# Mutating a minibinder against a Methylobacteriaceae metal-binding protein

The starting design was a 67-residue minibinder that laid two helices against a metal-binding protein from Methylobacteriaceae. Every structure and outcome described here was computed, and none was measured.

Starting design: GIVTFPLFGGMRVTIKYKSPSMLPAVANIAELVLIANEYYKDGDYKIARRIAEAIMKLVREDFPDDQ

Target: MGRRQEPGGAARTAKAGFSDVVLVCRKCAKRQEVDRKRLGRALKRAYRETARERGAGKVRVVETGCLGPCPKRMLTLATAQSLARRRVLLIDPSLDALGPEALGLVPAQPSPLPVPAAPAGDGDV

Predicted complex (target, then binder):
Amino acid sequence: MGRRQEPGGAARTAKAGFSDVVLVCRKCAKRQEVDRKRLGRALKRAYRETARERGAGKVRVVETGCLGPCPKRMLTLATAQSLARRRVLLIDPSLDALGPEALGLVPAQPSPLPVPAAPAGDGDV
Amino acid sequence: GIVTFPLFGGMRVTIKYKSPSMLPAVANIAELVLIANEYYKDGDYKIARRIAEAIMKLVREDFPDDQ
């Protein structure tokens, strides 16, 4: 917790185990040969860039099976917020565009197209 | 502290934590539990199961059994 502004009535952030979770489709990551360490660093960097607005904390990255759409040329991620809206995040496997706006952590510029996290019909690749 | 969250399918998620500093992580897991249950209620069982798998992994890795 590094903020000394607004110590009075505003909630303070405290060190915690993690403050957000990102789910990663394992099959998409393997298909695109995404370096897991590089992905973890990019996600942590994006969360650090917005830590002030979100309250500090680490992001936990968890690999899962298919989250719905698994396009051949993309990396599929999900956050609690995206899942609450029934969406997954489709990210360029190069990770060059992976930042706060792509993760929905800040107001987005023209963002990656949100894709519904469709029920069981979207392939289990 | 100990908290338990009901999960679909008669499952439950139990988290034992030693310090209030862990409460934000507990809250994140609680949110995922609610989301998984909503998917399950809506008939989206595959996605609900994927979220539940992530929850169990987080609990196992970040809140291991302690003495």

Along the binder's first helix, A25, N28 and I29 met target F18, while L32, I35 and Y39 covered a nonpolar stretch formed by target V21, A80 and L83. The second helix set A54 and L58 against the target's strands. Salt bridges joined binder D42 and D44 to target R86, and binder E61 and D62 to target R60.

Each step made one mutation in the binder and was compared with the reference, meaning the best design up to that point.

## Step 1: Y39→I

Binder Y39, which lay against target L83 and R86 and hydrogen-bonded to the L83 backbone, became isoleucine. Predicted affinity fell sharply, and the variant could not be placed on the target with confidence. A short, branched side chain probably could replace neither the ring's reach nor its hydrogen bond.

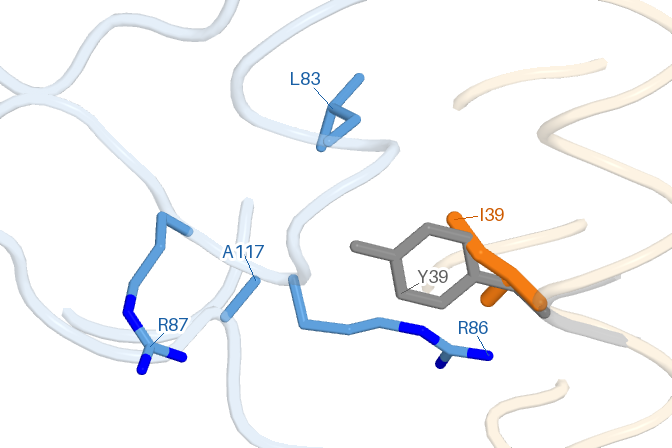
Y39→I is overlaid on the reference pose, with the old side chain gray, the new one orange, and target L83, R86, R87 and A117 blue. Throughout, dashed lines are the polar contacts of just the one model drawn; the description keeps to bonds found in a majority of the models.

## Step 2: Y39→F

Phenylalanine removed only the hydroxyl from the tyrosine that bonded to target L83. Computed binding went down. The ring still rested on target L83 and R86, but the hydrogen bond was gone, which suggests that this polar link added something beyond packing.

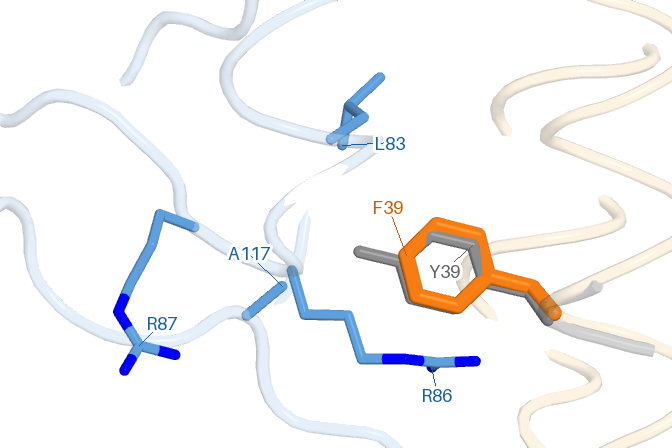
Y39→F is shown beside target L83, R86 and R87.

## Step 3: A54→V

In the binder's second helix, A54 touched target L23 and V62 and was enlarged to valine. The variant came out behind in the prediction. Valine met the same partners, so its extra bulk may have crowded an already filled space. Its branching near the backbone also suits a helix less well.

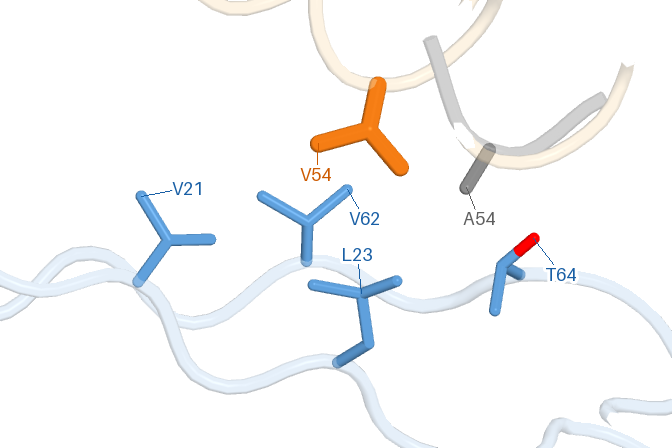
A54→V appears with target V21, L23, V62 and T64.

## Step 4: Y39→D

Aspartate put a negative charge where binder Y39 had contacted target L83 and R86. Predicted affinity decreased greatly, and no reliable bound arrangement emerged. Although acids can pair with arginine, this one was probably too short to supply the tyrosine's packing, and it could not donate a hydrogen bond to the target backbone.

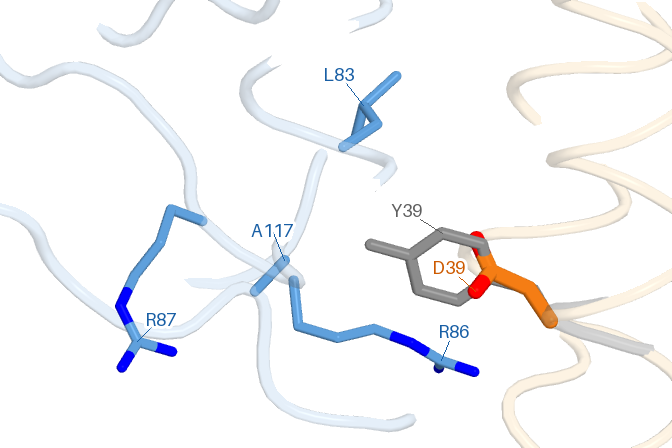
Y39→D is overlaid on the reference pose near target L83, R86 and R87.

## Step 5: Y39→R

The same binder tyrosine, next to target L83 and R86, was changed to arginine. Computed binding stayed about level, and the starting design remained the reference. Arginine kept the bond to the L83 backbone and lay along R86 despite their shared charge. It no longer packed against target L83, but binder I47 now did. A long hydrogen-bond donor with a flat end could apparently stand in for tyrosine.

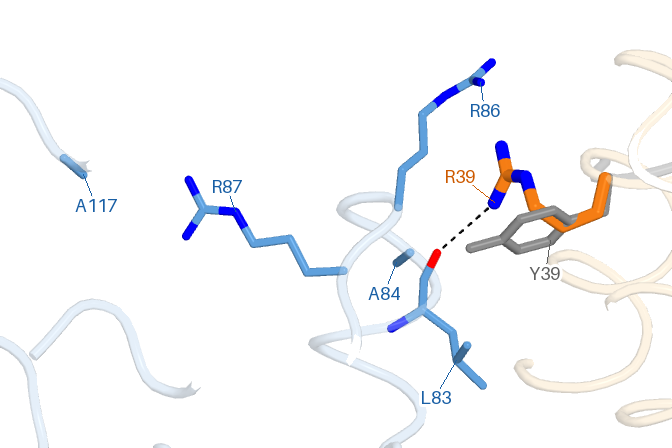
Y39→R is drawn with target L83, A84, R86 and R87.

## Step 6: P20→E

Binder P20, at the start of the first helix, had no lasting contact with the target and was replaced by glutamate. Predicted affinity rose, and this variant became the reference. E20 made no lasting contact either, so direct interactions do not explain the gain. Removing proline's rigid ring may have let the start of the helix settle differently.

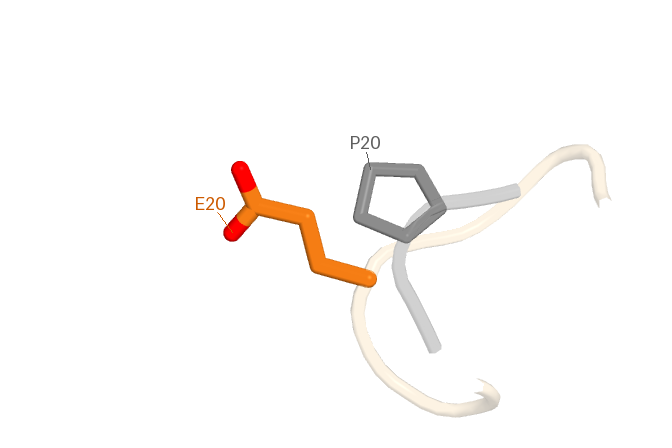
P20→E is shown with no target residue near enough to draw.

## Step 7: N28→I

With E20 carried forward, binder N28 became isoleucine. The asparagine had touched target F18, S19 and D20 and hydrogen-bonded to the S19 backbone. Computed binding went up, making the design with E20 and I28 the reference.

Isoleucine packed against target F18, S19 and V21, while the hydrogen bond disappeared and binder I29 lost contact with F18. Covering the greasy F18 and V21 side chains with a nonpolar residue was probably worth more than a polar bond that water could also supply.

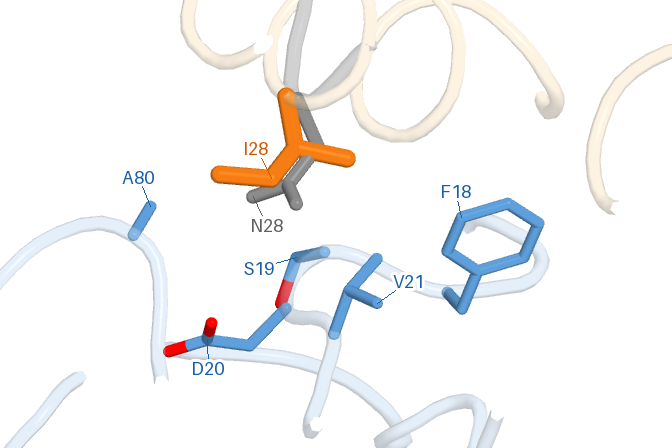
N28→I appears with target F18, S19, D20 and V21, the earlier binder overlaid on the new pose.

## Step 8: K46→R

Binder K46, a second-helix residue without a regular target partner, was swapped for arginine. Predicted affinity hardly moved, and the mutation was not kept. R46 only grazed target C66 and G68, presumably too lightly to matter.

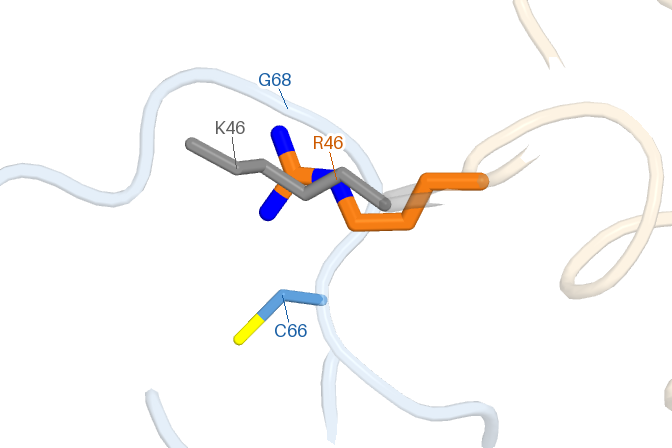
K46→R is shown near target C66 and G68.

## Step 9: M22→E

Glutamate replaced binder M22, which had rested on target G17. The prediction put the variant about even with the reference, so methionine stayed. E22 touched target A16 and bonded to its backbone, and binder A25 and F63 also reached A16. However, the backbone hydrogen bond between binder S21 and target G17 was lost. Gains and losses along this loop may have cancelled.

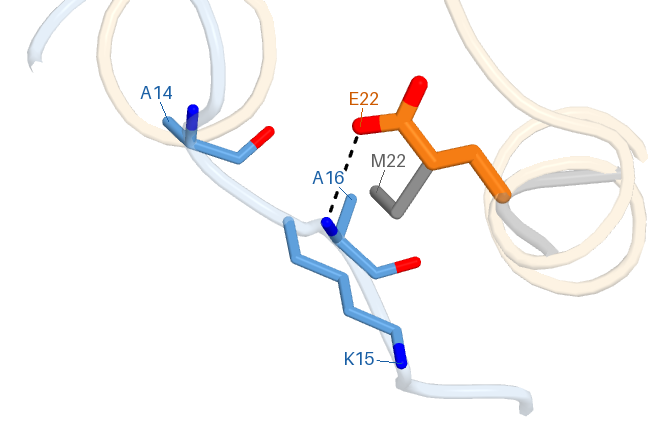
M22→E appears with target A14, K15 and A16, the earlier binder overlaid on the new pose.

## Step 10: D42→E

Binder D42, salt-bridged to target R86, was lengthened to glutamate. Computed binding was essentially unchanged, and the reference stood. E42 formed the same bridge, probably because the flexible arginine could accommodate either length of acid.

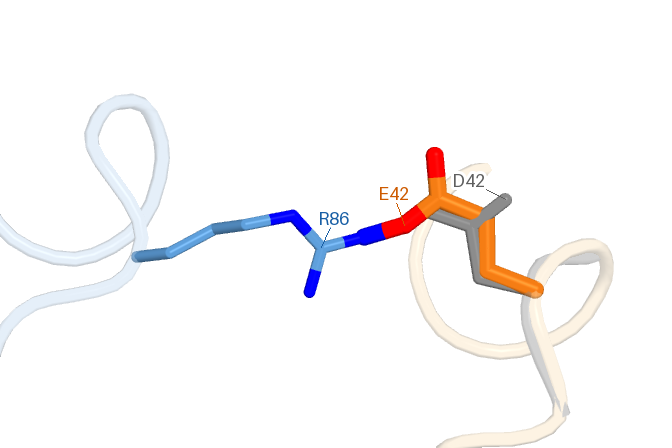
D42→E is drawn with target R86, the earlier binder overlaid on the new pose.

## Step 11: L32→I

Binder L32 lay against target V21 and A80 and was exchanged for its isomer, isoleucine. Predicted affinity decreased. I32 still met V21 but no longer reached A80, and binder S21 lost its bond to target G17. Shape seems to have mattered here: leucine branches farther from the backbone, which may let it span both partners.

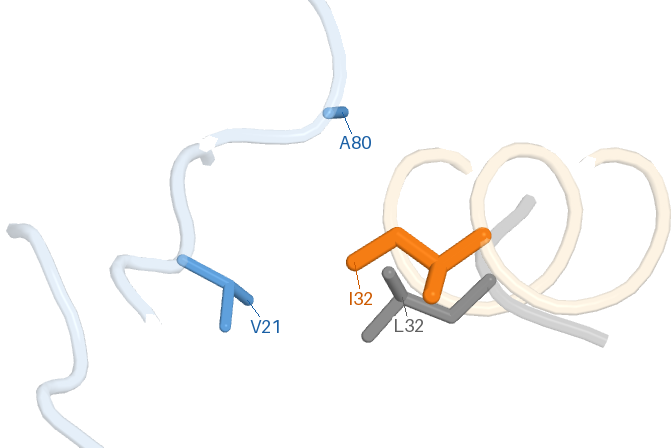
L32→I is shown with target V21 and A80.

## Step 12: D44→N

Asparagine neutralized D44, a binder loop residue that paired with target R86. The variant roughly tied in the prediction and was not adopted. N44 had no persistent partner, and binder K57 lost a hydrogen bond to the backbone of target E63. The salt bridge may have been dispensable because binder D42 still engaged the same arginine.

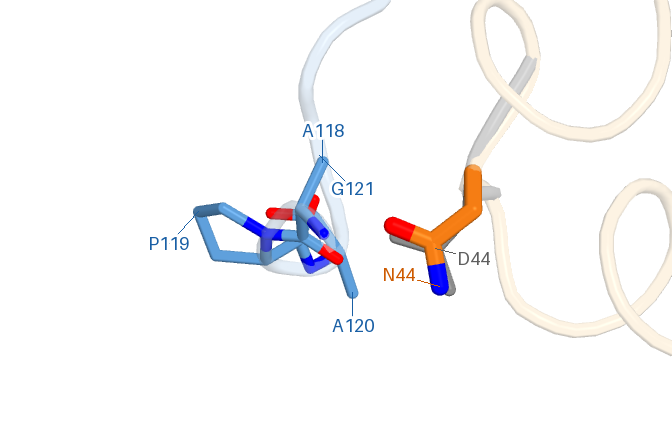
D44→N appears with target A118, P119, A120 and G121, the earlier binder overlaid on the new pose.

## Step 13: L58→I

Binder L58, nestled among target F18, V21, R60 and V62, became isoleucine. Predicted affinity held about steady, and leucine was retained. I58 kept all those partners except R60. Binder F63 gained contact with target A16, while binder S21 let go of target G17 and binder K57 of target V62 and E63. Preserving the nonpolar packing was apparently enough.

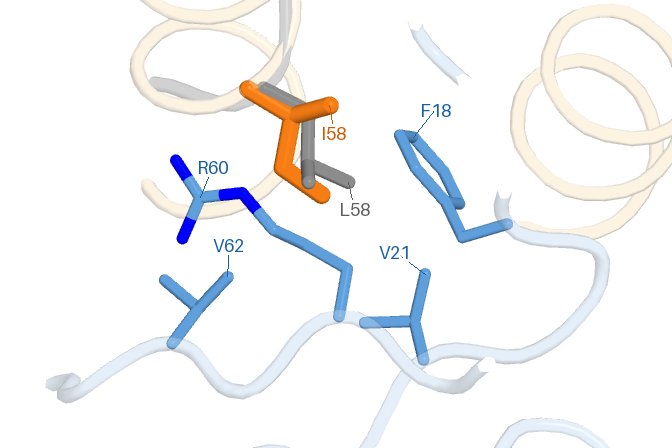
L58→I is drawn with target F18, V21, R60 and V62, the earlier binder overlaid on the new pose.

## Step 14: K57→N

Binder K57 lay across target V62 and bonded to the backbone of target E63. With asparagine in its place, computed binding went down. N57 only brushed those residues, suggesting that it was too short. Since the previous step had lost these contacts at no clear cost, asparagine's poor fit to helices may also have contributed.

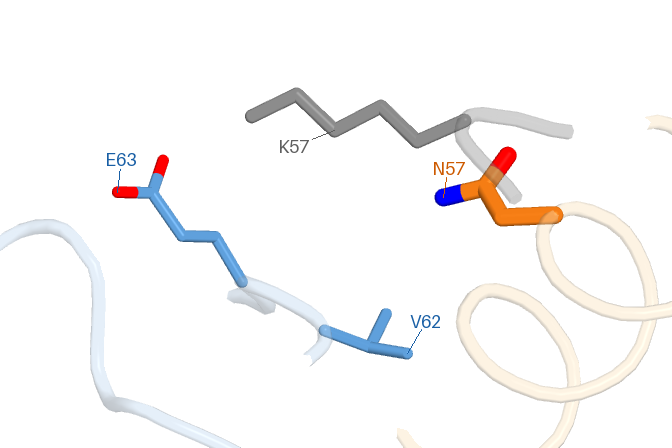
K57→N is shown beside target V62 and E63.

## Step 15: K18→R

Arginine replaced K18, a binder loop residue with no sustained target contact. Predicted affinity was much the same, leaving the reference in place. R18 found no steady partner either, which probably accounts for the result. Elsewhere, binder A25 and F63 picked up target A16 as binder S21 lost its bond to target G17.

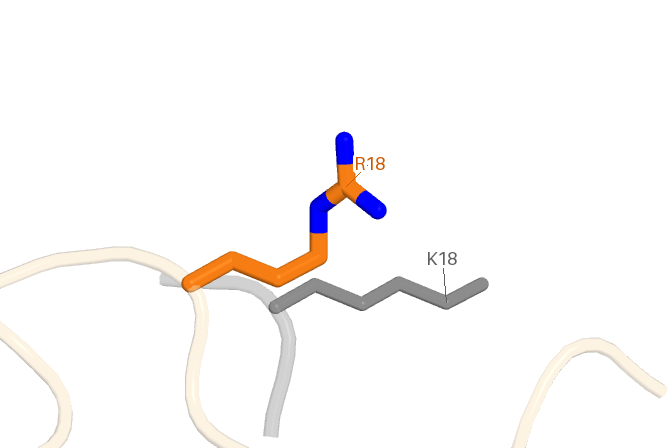
K18→R is shown without target residues, as none lies close enough.

## Step 16: E20→F

Binder E20, which had no consistent target partner, was changed to phenylalanine. Computed binding showed no clear change, so glutamate stayed. F20 likewise made no lasting contact. Binder M22 and F63 reached target A16, and the bond from binder S21 to target G17 dropped out. That such different side chains performed alike suggests the earlier gain came from removing proline more than from adding charge.

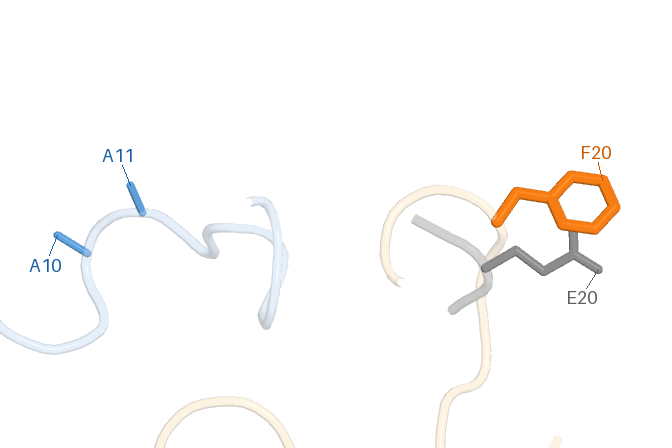
E20→F appears near target A10 and A11.

## Step 17: A25→L

Binder A25 sat against target F18, their backbones joined by a hydrogen bond, and was enlarged to leucine. Predicted affinity fell. L25 lost both interactions and merely skimmed target S19 and V21. Binder S21, P24 and I28 parted from target G17, S19 and F18, respectively, although binder E31 gained target A80. The larger side chain probably pushed the target loop away from the helix.

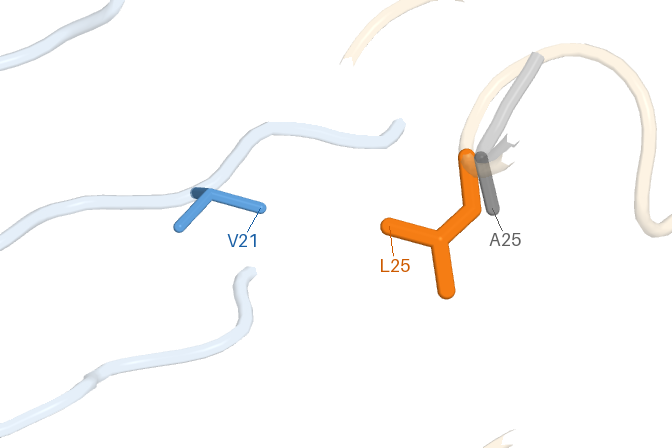
A25→L is drawn with target V21, the earlier binder overlaid on the new pose.

## Step 18: Y39→Q

Glutamine took the place of binder Y39, which packed against target L83 and R86 and bonded to the L83 backbone. The variant came out far behind in the prediction. Q39 kept the backbone bond and both touched and hydrogen-bonded to R86, leaving binder I47 to pack against L83 in its stead.

These contacts resemble those of the tolerated arginine and do not explain so large a drop. Glutamine may lack the length and broad surface that tyrosine and arginine share.

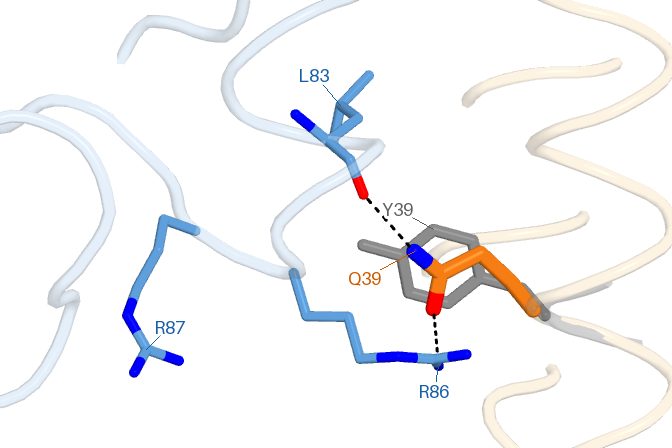
Y39→Q is shown with target L83, R86 and R87.

## Step 19: I51→V

Binder I51, in contact with target L83, was trimmed to valine. Predicted affinity remained about the same, and the reference was kept. V51 made only glancing contact with target L23 and L83, and binder K57 lost its bond to target E63. Binder I47 moved onto L83, perhaps compensating for the smaller side chain.

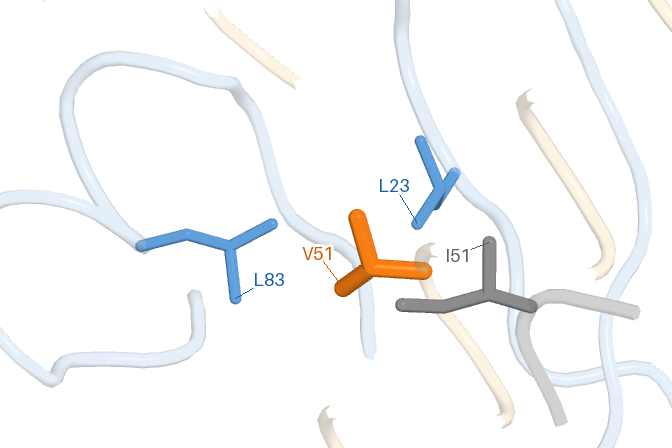
I51→V appears beside target L23 and L83.

## The design with P20→E and N28→I

The best design carried P20→E and N28→I. It came out far ahead of the starting design in the prediction, and its interface was modelled with confidence.

Final design: GIVTFPLFGGMRVTIKYKSESMLPAVAIIAELVLIANEYYKDGDYKIARRIAEAIMKLVREDFPDDQ

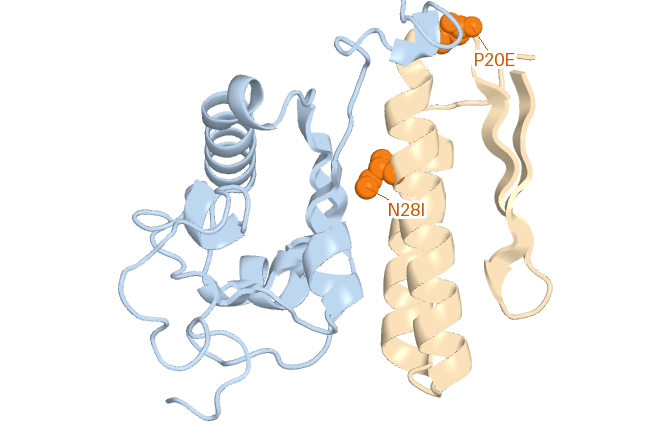
The whole final complex shows the target in pale blue and the binder in pale orange, with binder E20 and I28 as orange spheres.

## What this target wants from a binder

The predictions favor a closely fitted nonpolar face over target F18, V21, L23, V62, A80 and L83. On the binder, that means isoleucine over asparagine at 28, leucine over isoleucine at 32, and small alanines at 25 and 54, where added bulk lowered predicted affinity. Positions 51 and 58 each accepted a similar aliphatic residue. Binder I35 also belonged to this face but was never varied.

Binder position 39 was the most sensitive of those tested. It favored a long, broad side chain able to hydrogen-bond to the backbone of target L83, either tyrosine or arginine. Phenylalanine reduced computed binding there, and isoleucine, aspartate and glutamine reduced it greatly.

Around this face, the modelled binder paired acids with target R60 and R86, although D44 could lose its charge and the acids facing R60 went untested. The predictions also favor keeping lysine rather than asparagine at binder position 57, and avoiding proline at position 20, where the first helix begins.